# Redesigning an antibody Fv against UPF0102 protein COT97_00135

The target was UPF0102 protein COT97_00135 from Candidatus Falkowbacteria, possibly a single domain of it.

Target sequence: MSNIKKKIGNWGEENAARFLINRGYAIVQKNYHSRYGEIDIICTKDDELIFVEVKTRRQGGLGSGEESVDYKKRQKIRLTIEDYLQKHETKGFPQFDVIVIELNGVKQKINHYRSVEI

Starting Fv, with each chain numbered sequentially: VH: EVQLVESGGGVVQPGRSLRLSCAASGFEGFMIYFHWVRQAPGKGLEWVAVIFLVGNKKYYADSVKGRFTISRDNSKSTLYLQMNNLRAEDTAVYYCARPGQGVKDSDGGANNALDYWGQGTLVTVSS VL: QSVLTQPPSVSAAPGQKVTISCSGSSSLFGRNSVSWYQQLPGTAPKLLIYDNSYRASGIPDRFSGSKSGTSATLGITGLQTGDEADYYCGTLKKREYNAVFGGGTKLTVL

The predicted pose of the binder on its target:
Amino acid sequence: MSNIKKKIGNWGEENAARFLINRGYAIVQKNYHSRYGEIDIICTKDDELIFVEVKTRRQGGLGSGEESVDYKKRQKIRLTIEDYLQKHETKGFPQFDVIVIELNGVKQKINHYRSVEI
Amino acid sequence: EVQLVESGGGVVQPGRSLRLSCAASGFEGFMIYFHWVRQAPGKGLEWVAVIFLVGNKKYYADSVKGRFTISRDNSKSTLYLQMNNLRAEDTAVYYCARPGQGVKDSDGGANNALDYWGQGTLVTVSS
Amino acid sequence: QSVLTQPPSVSAAPGQKVTISCSGSSSLFGRNSVSWYQQLPGTAPKLLIYDNSYRASGIPDRFSGSKSGTSATLGITGLQTGDEADYYCGTLKKREYNAVFGGGTKLTVL
């Protein structure tokens, strides 16, 4: 794994978390891992429990990808969410969101897609 | 295209059981949760139950708790409502329903409302 | 004894505007959003408005919704005979994982 790809991913996840906090979300956990896969951010707002996938892309890159997740990744995400819910006493409706951070030089655009189907 | 189709309704005597089915199609991913909602003849809508497809959590209206069981068969994209010890007041059209997908930006609300409905299936409980 | 209270009926002429009210407690409306459903005779309910004021996909802008304090309102302008239906307000109660609906309002277009 490239150190640059890891640093960009870490930066993207930190940026998404800050974006969510500024909009009134409470971060429960970052980088939750199961034997099936991982969830980038778990947070809450208004009695909802929200599982977040973060994507960082150059503007104009292949695939808008904002709300879509391929079949294999959807399976991993579902199993990891199910793993979390079995291991933790949770309140609120589970919800899956996608945050896409588009980069254009030093500028960024953050798009938040709520209630995405997995 | 997204479709929900209920089946399994019919006429039964009090105390008997029925199992309703809701066949879901046209979804590219799995839904987070589904509801059963009923409507007695000439009456309004009454929520019955919900199942979260992730985590398999289930909740019921007080009027049916202990008698009704909601379940899912992921391999068939089918939801079920097992109704035991039926009473006359359970007479209704039964709908399965689910929320819609949200919109872009956090101010476009998460659609927790019931956006998709089946056509309904009639259950009549009478002597 | 419905948690959400609606008038049993309203009527208006074609082309006019009508509003349908939905009353709920301040705690219910402070925690949860309101949705509105149209039920044409012999059909399943259809979502019109979610999250208080957002129109569902394909719903024309002559349908509108709002919520303030203990009251939510569905507005319909430019009434058409095809709008004659039962209308329900509802809320998905996030903490209790259940839903509640109003008793319904019958709209007659005269």

The target site included a strand and tail running from Lys109 to Ile118, a hydrophobic patch at Phe93 and Pro94, a helix bearing Arg78 and Glu82, and the acidic pair Asp47 and Glu48. All structures and outcomes here were computed, and however plausible, they remain unconfirmed by experiment.

## 1. Heavy K104G

Heavy K104G, in CDR-H3, was predicted to be tolerated. The lysine had rested against target Asn111 and Tyr113, hydrogen-bonding to the former, but lay near the like-charged target Lys109. Glycine only grazed the strand, so lost contact may have offset relieved repulsion. The starting design stayed.

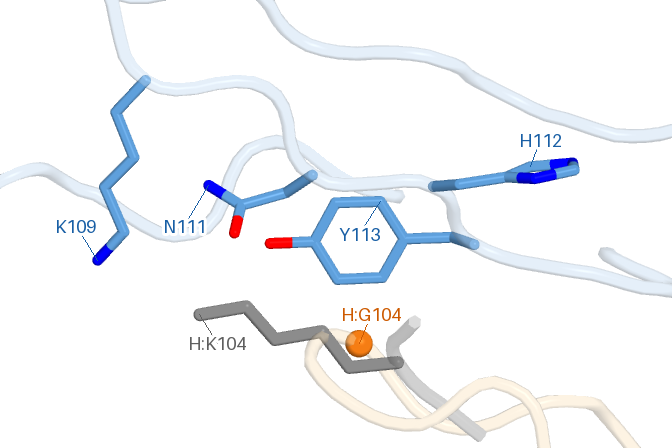
Heavy K104G beside target Lys109, Asn111, His112 and Tyr113, with the old side chain gray, the new one orange and target residues blue. Each close-up shows one of several predicted models, with close polar atoms joined by dashes; some don't hold up in repeat predictions, and the text doesn't count them.

## 2. Heavy F52I

In CDR-H2, heavy F52I came out level in the prediction and was not kept. Isoleucine lost the ring's contact with target Phe93 and Pro94. Heavy Ile32 and Asn56 newly met target Ile118 and Glu82, respectively, perhaps compensating.

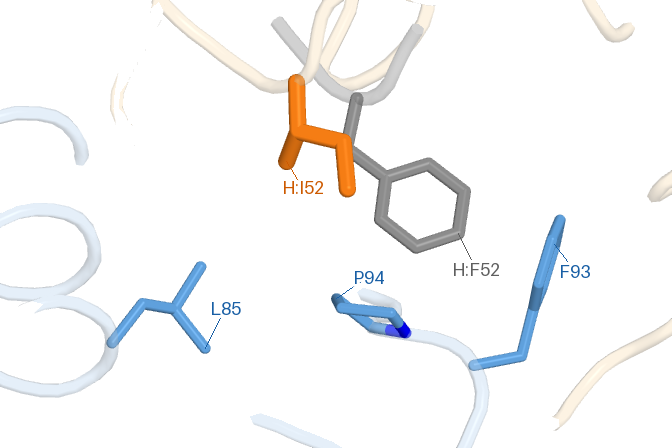
Heavy F52I with target Leu85, Phe93 and Pro94.

## 3. Heavy G29R

The CDR-H1 replacement heavy G29R was predicted to be damaging and was dropped. Glycine had brushed target Arg74, Arg78, Glu117 and Ile118, whereas arginine left the complex without a reliable model. Crowding or repulsion from the target arginines could have been responsible.

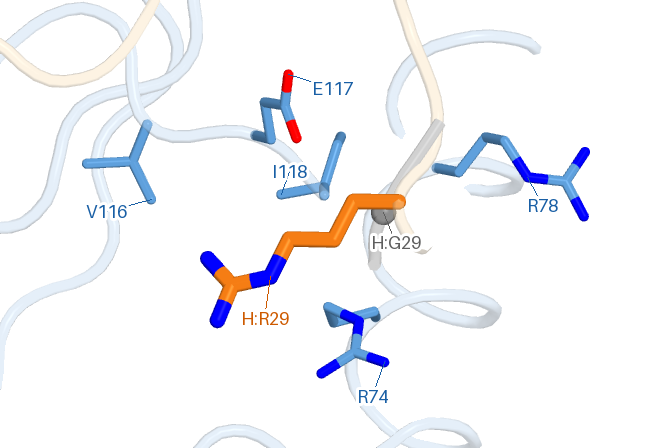
Heavy G29R with target Arg74, Arg78, Val116, Glu117 and Ile118.

## 4. Heavy G55R

The prediction showed no real change for heavy G55R in CDR-H2. Glycine had made no lasting contact, while arginine lay against target Leu85 and hydrogen-bonded to its backbone. Losses elsewhere, including the salt bridge from heavy Arg98 to target Glu117, may have cancelled that gain. The replacement was set aside.

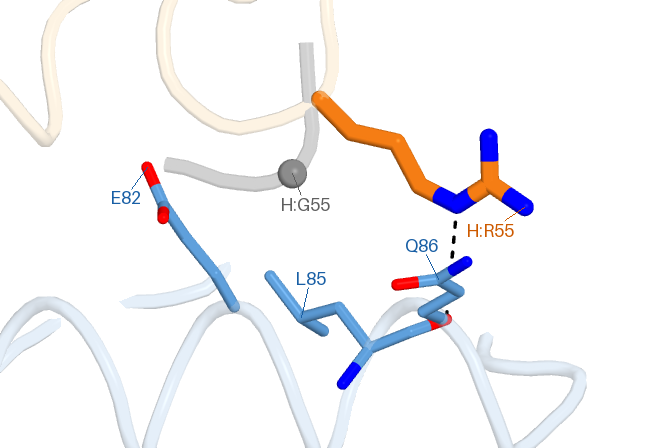
Heavy G55R with target Glu82, Leu85 and Gln86.

## 5. Heavy G55F

At the same position, heavy G55F came out behind in the prediction and was discarded. The model could no longer place the Fv with confidence. Since arginine had been accommodated, size alone was an unlikely cause; a rigid ring may have fitted less readily than a flexible, polar chain.

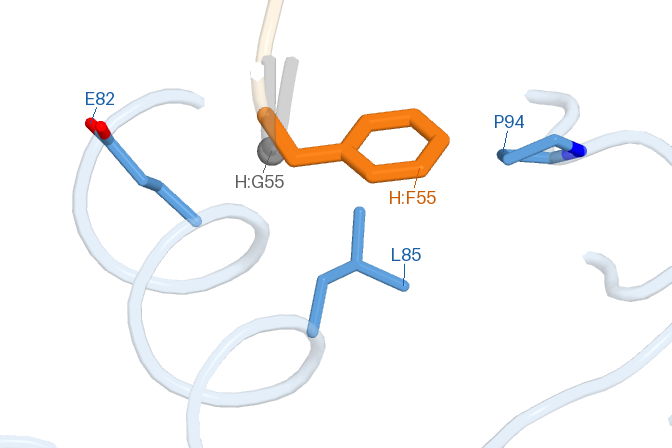
Heavy G55F with target Glu82, Leu85 and Pro94.

## 6. Heavy F52G

Heavy F52G was predicted to be damaging and was not retained. Removing the ring that met target Phe93 and Pro94 left no dependable docking arrangement. Isoleucine had been tolerated without steady target contact, suggesting that hydrophobic bulk here supported the antibody's own loops.

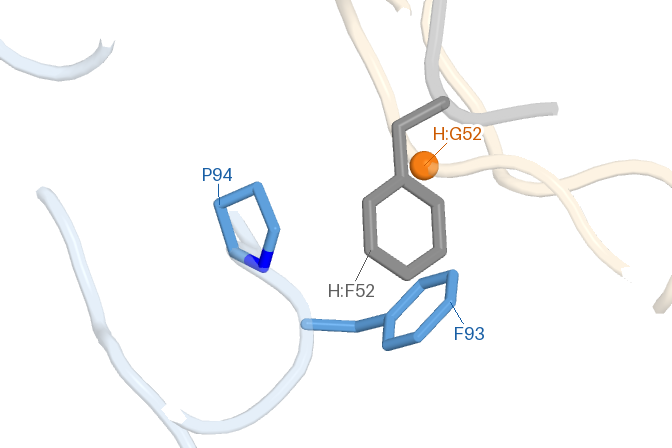
Heavy F52G with target Phe93 and Pro94.

## 7. Heavy G100N

Heavy G100N, in CDR-H3, came out ahead in the prediction and became the best design so far. Glycine had skimmed target Ser115, and asparagine made no persistent contact. However, the heavy Gly108 backbone gained a hydrogen bond to target Arg114, and light Tyr97 gained one to the target Thr90 backbone. The benefit was probably indirect, perhaps through loop shape.

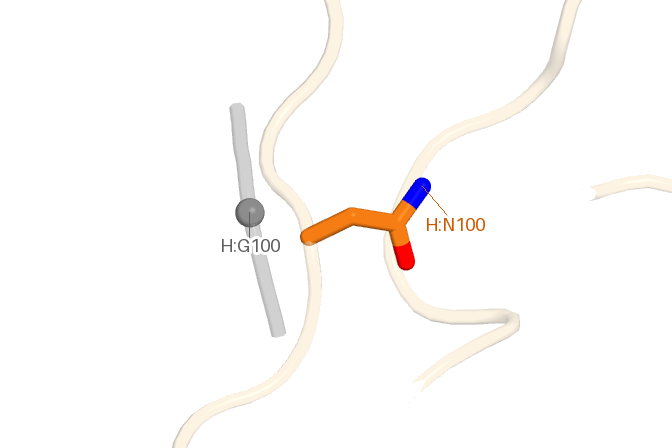
Heavy G100N, with the old binder laid onto the new pose and no target residue near enough to draw.

## 8. Heavy A110G

Further along CDR-H3, heavy A110G was predicted to be tolerated. Both residues touched the target only lightly, around Ser115. Heavy Gly102 gained a backbone hydrogen bond with that serine, but the bonds acquired in step 7 disappeared. The best design so far was unchanged.

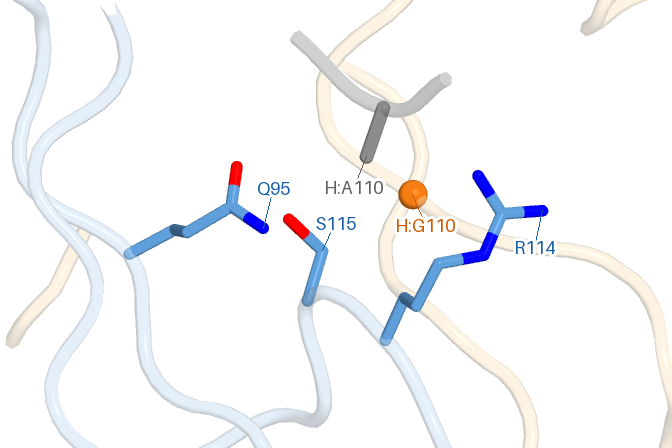
Heavy A110G with target Gln95, Arg114 and Ser115.

## 9. Light L92R

The CDR-L3 replacement light L92R came out behind in the prediction and was abandoned. Leucine had no sustained target contact, yet arginine made the modelled placement uncertain. The contacts did not explain this; leucine may have had a structural role within the Fv.

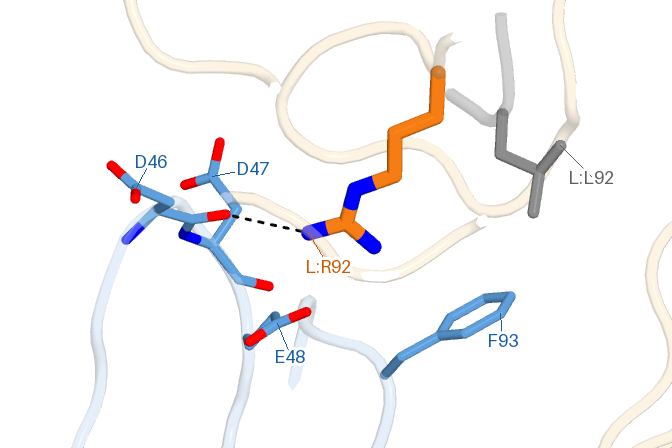
Light L92R with target Asp46, Asp47, Glu48 and Phe93.

## 10. Heavy Q101T

Heavy Q101T, in CDR-H3, was predicted to be advantageous and was carried forward alongside heavy G100N. Glutamine had only grazed target Ser115 and Glu117, whereas threonine hydrogen-bonded to Glu117, which lost its bond to the heavy Glu28 backbone. The shorter side chain plausibly held a hydroxyl at a suitable distance from the carboxylate.

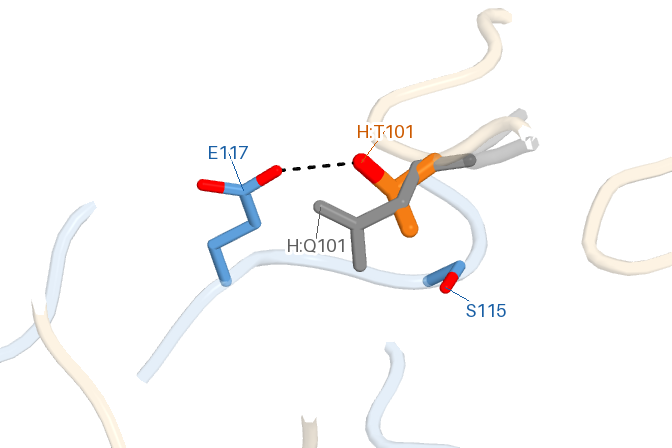
Heavy Q101T with target Ser115 and Glu117.

## 11. Heavy V103N

In the same loop, heavy V103N was predicted to be damaging and was left out. Valine had shared a backbone hydrogen bond with target Arg114, which asparagine scarcely reached. Valine's preference for an extended backbone may have helped align the loop with the target strand.

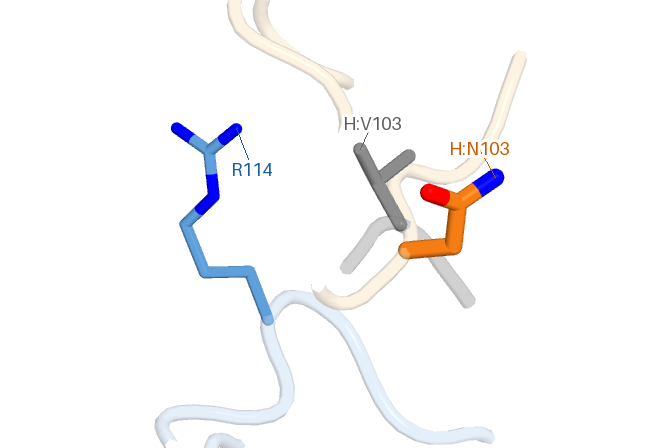
Heavy V103N with target Arg114.

## 12. Heavy Y33N

The prediction put heavy Y33N, in CDR-H1, behind the best design so far, which therefore stayed. Tyrosine had covered target Pro94 and hydrogen-bonded to its backbone; asparagine met target Phe93 instead. Despite new contacts nearby, heavy Phe30 lost its hold on target Ile77, Ile81 and Ile118, suggesting that the tyrosine helped seat the loop.

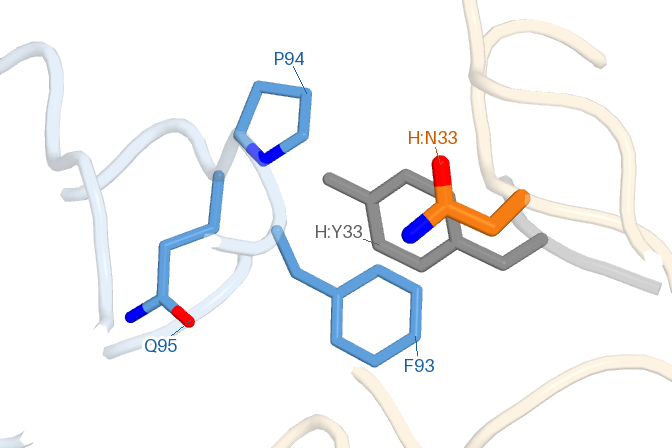
Heavy Y33N with target Phe93, Pro94 and Gln95.

## 13. Heavy N111S

Heavy N111S, in CDR-H3, came out behind in the prediction and was not adopted. Asparagine had leaned on target Phe93 and hydrogen-bonded to target Gln95 and Ser115. Serine kept none of this, probably being too short to bridge those residues.

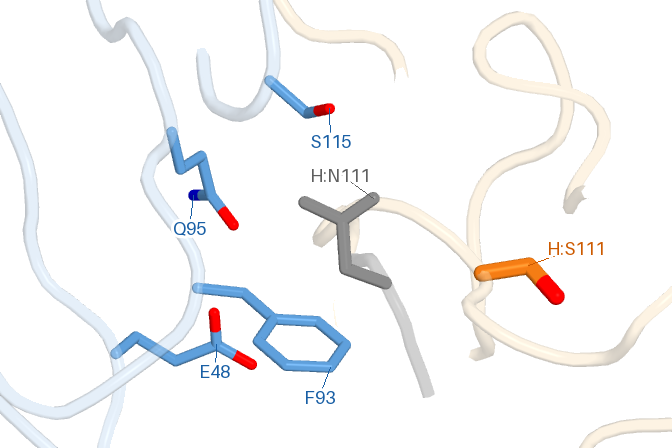
Heavy N111S with target Glu48, Phe93, Gln95 and Ser115.

## 14. Light K93S

Light K93S, in CDR-L3, was predicted to be advantageous and was kept. Lysine had only brushed target Phe93, and serine made no steady contact. Light Lys94 now reached that ring, heavy Ala110 met target Arg114, and heavy Asp105 formed a backbone hydrogen bond with target His112, although some contacts elsewhere were lost. The smaller residue may have let neighbouring loops settle.

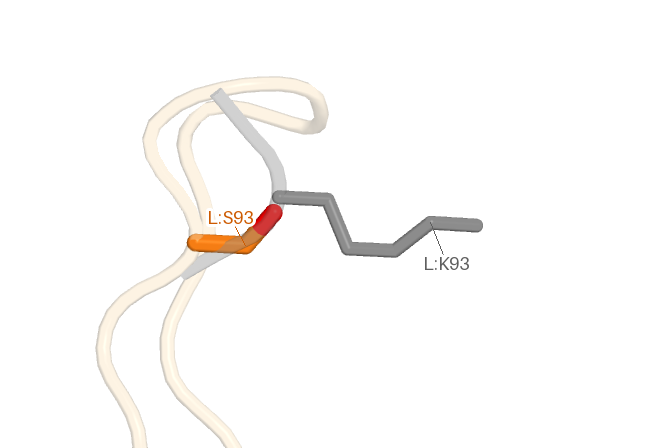
Light K93S, with no target residue near enough to draw.

## The final design

The overall best design combined heavy G100N, heavy Q101T and light K93S. It came out far ahead of the start in the prediction, with a moderately confident interface.

Final sequence: VH: EVQLVESGGGVVQPGRSLRLSCAASGFEGFMIYFHWVRQAPGKGLEWVAVIFLVGNKKYYADSVKGRFTISRDNSKSTLYLQMNNLRAEDTAVYYCARPNTGVKDSDGGANNALDYWGQGTLVTVSS VL: QSVLTQPPSVSAAPGQKVTISCSGSSSLFGRNSVSWYQQLPGTAPKLLIYDNSYRASGIPDRFSGSKSGTSATLGITGLQTGDEADYYCGTLSKREYNAVFGGGTKLTVL

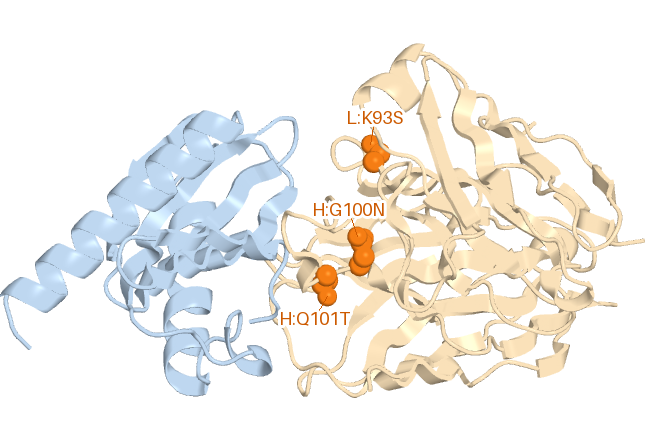
The final complex, with the target pale blue, the Fv pale orange and side chains differing from the start as orange spheres.

## What the target wanted

The predictions favored CDR-H3 pairing its backbone with target His112, Arg114 and Ser115, with valine at heavy 103 and asparagine at heavy 111 bridging target Gln95 and Ser115. Threonine suited heavy 101, although it finally rested against target Ser115 without its bond to Glu117. Heavy Asn100 and light Ser93 seemed to help indirectly.

The modelled interface also used heavy Phe30 and Met31 around target Ile118, and aromatics at heavy 33, heavy 52 and light 97 around target Phe93. Heavy Arg98, light Arg31 and light Lys94 formed salt bridges with target Glu117, Asp47 and Glu48, respectively. Of these, only heavy 33 and 52 were varied, and the latter also accepted isoleucine.

The predictions disfavored arginine at heavy 29 or light 92, phenylalanine at heavy 55, glycine at heavy 52, asparagine at heavy 33 or 103, and serine at heavy 111.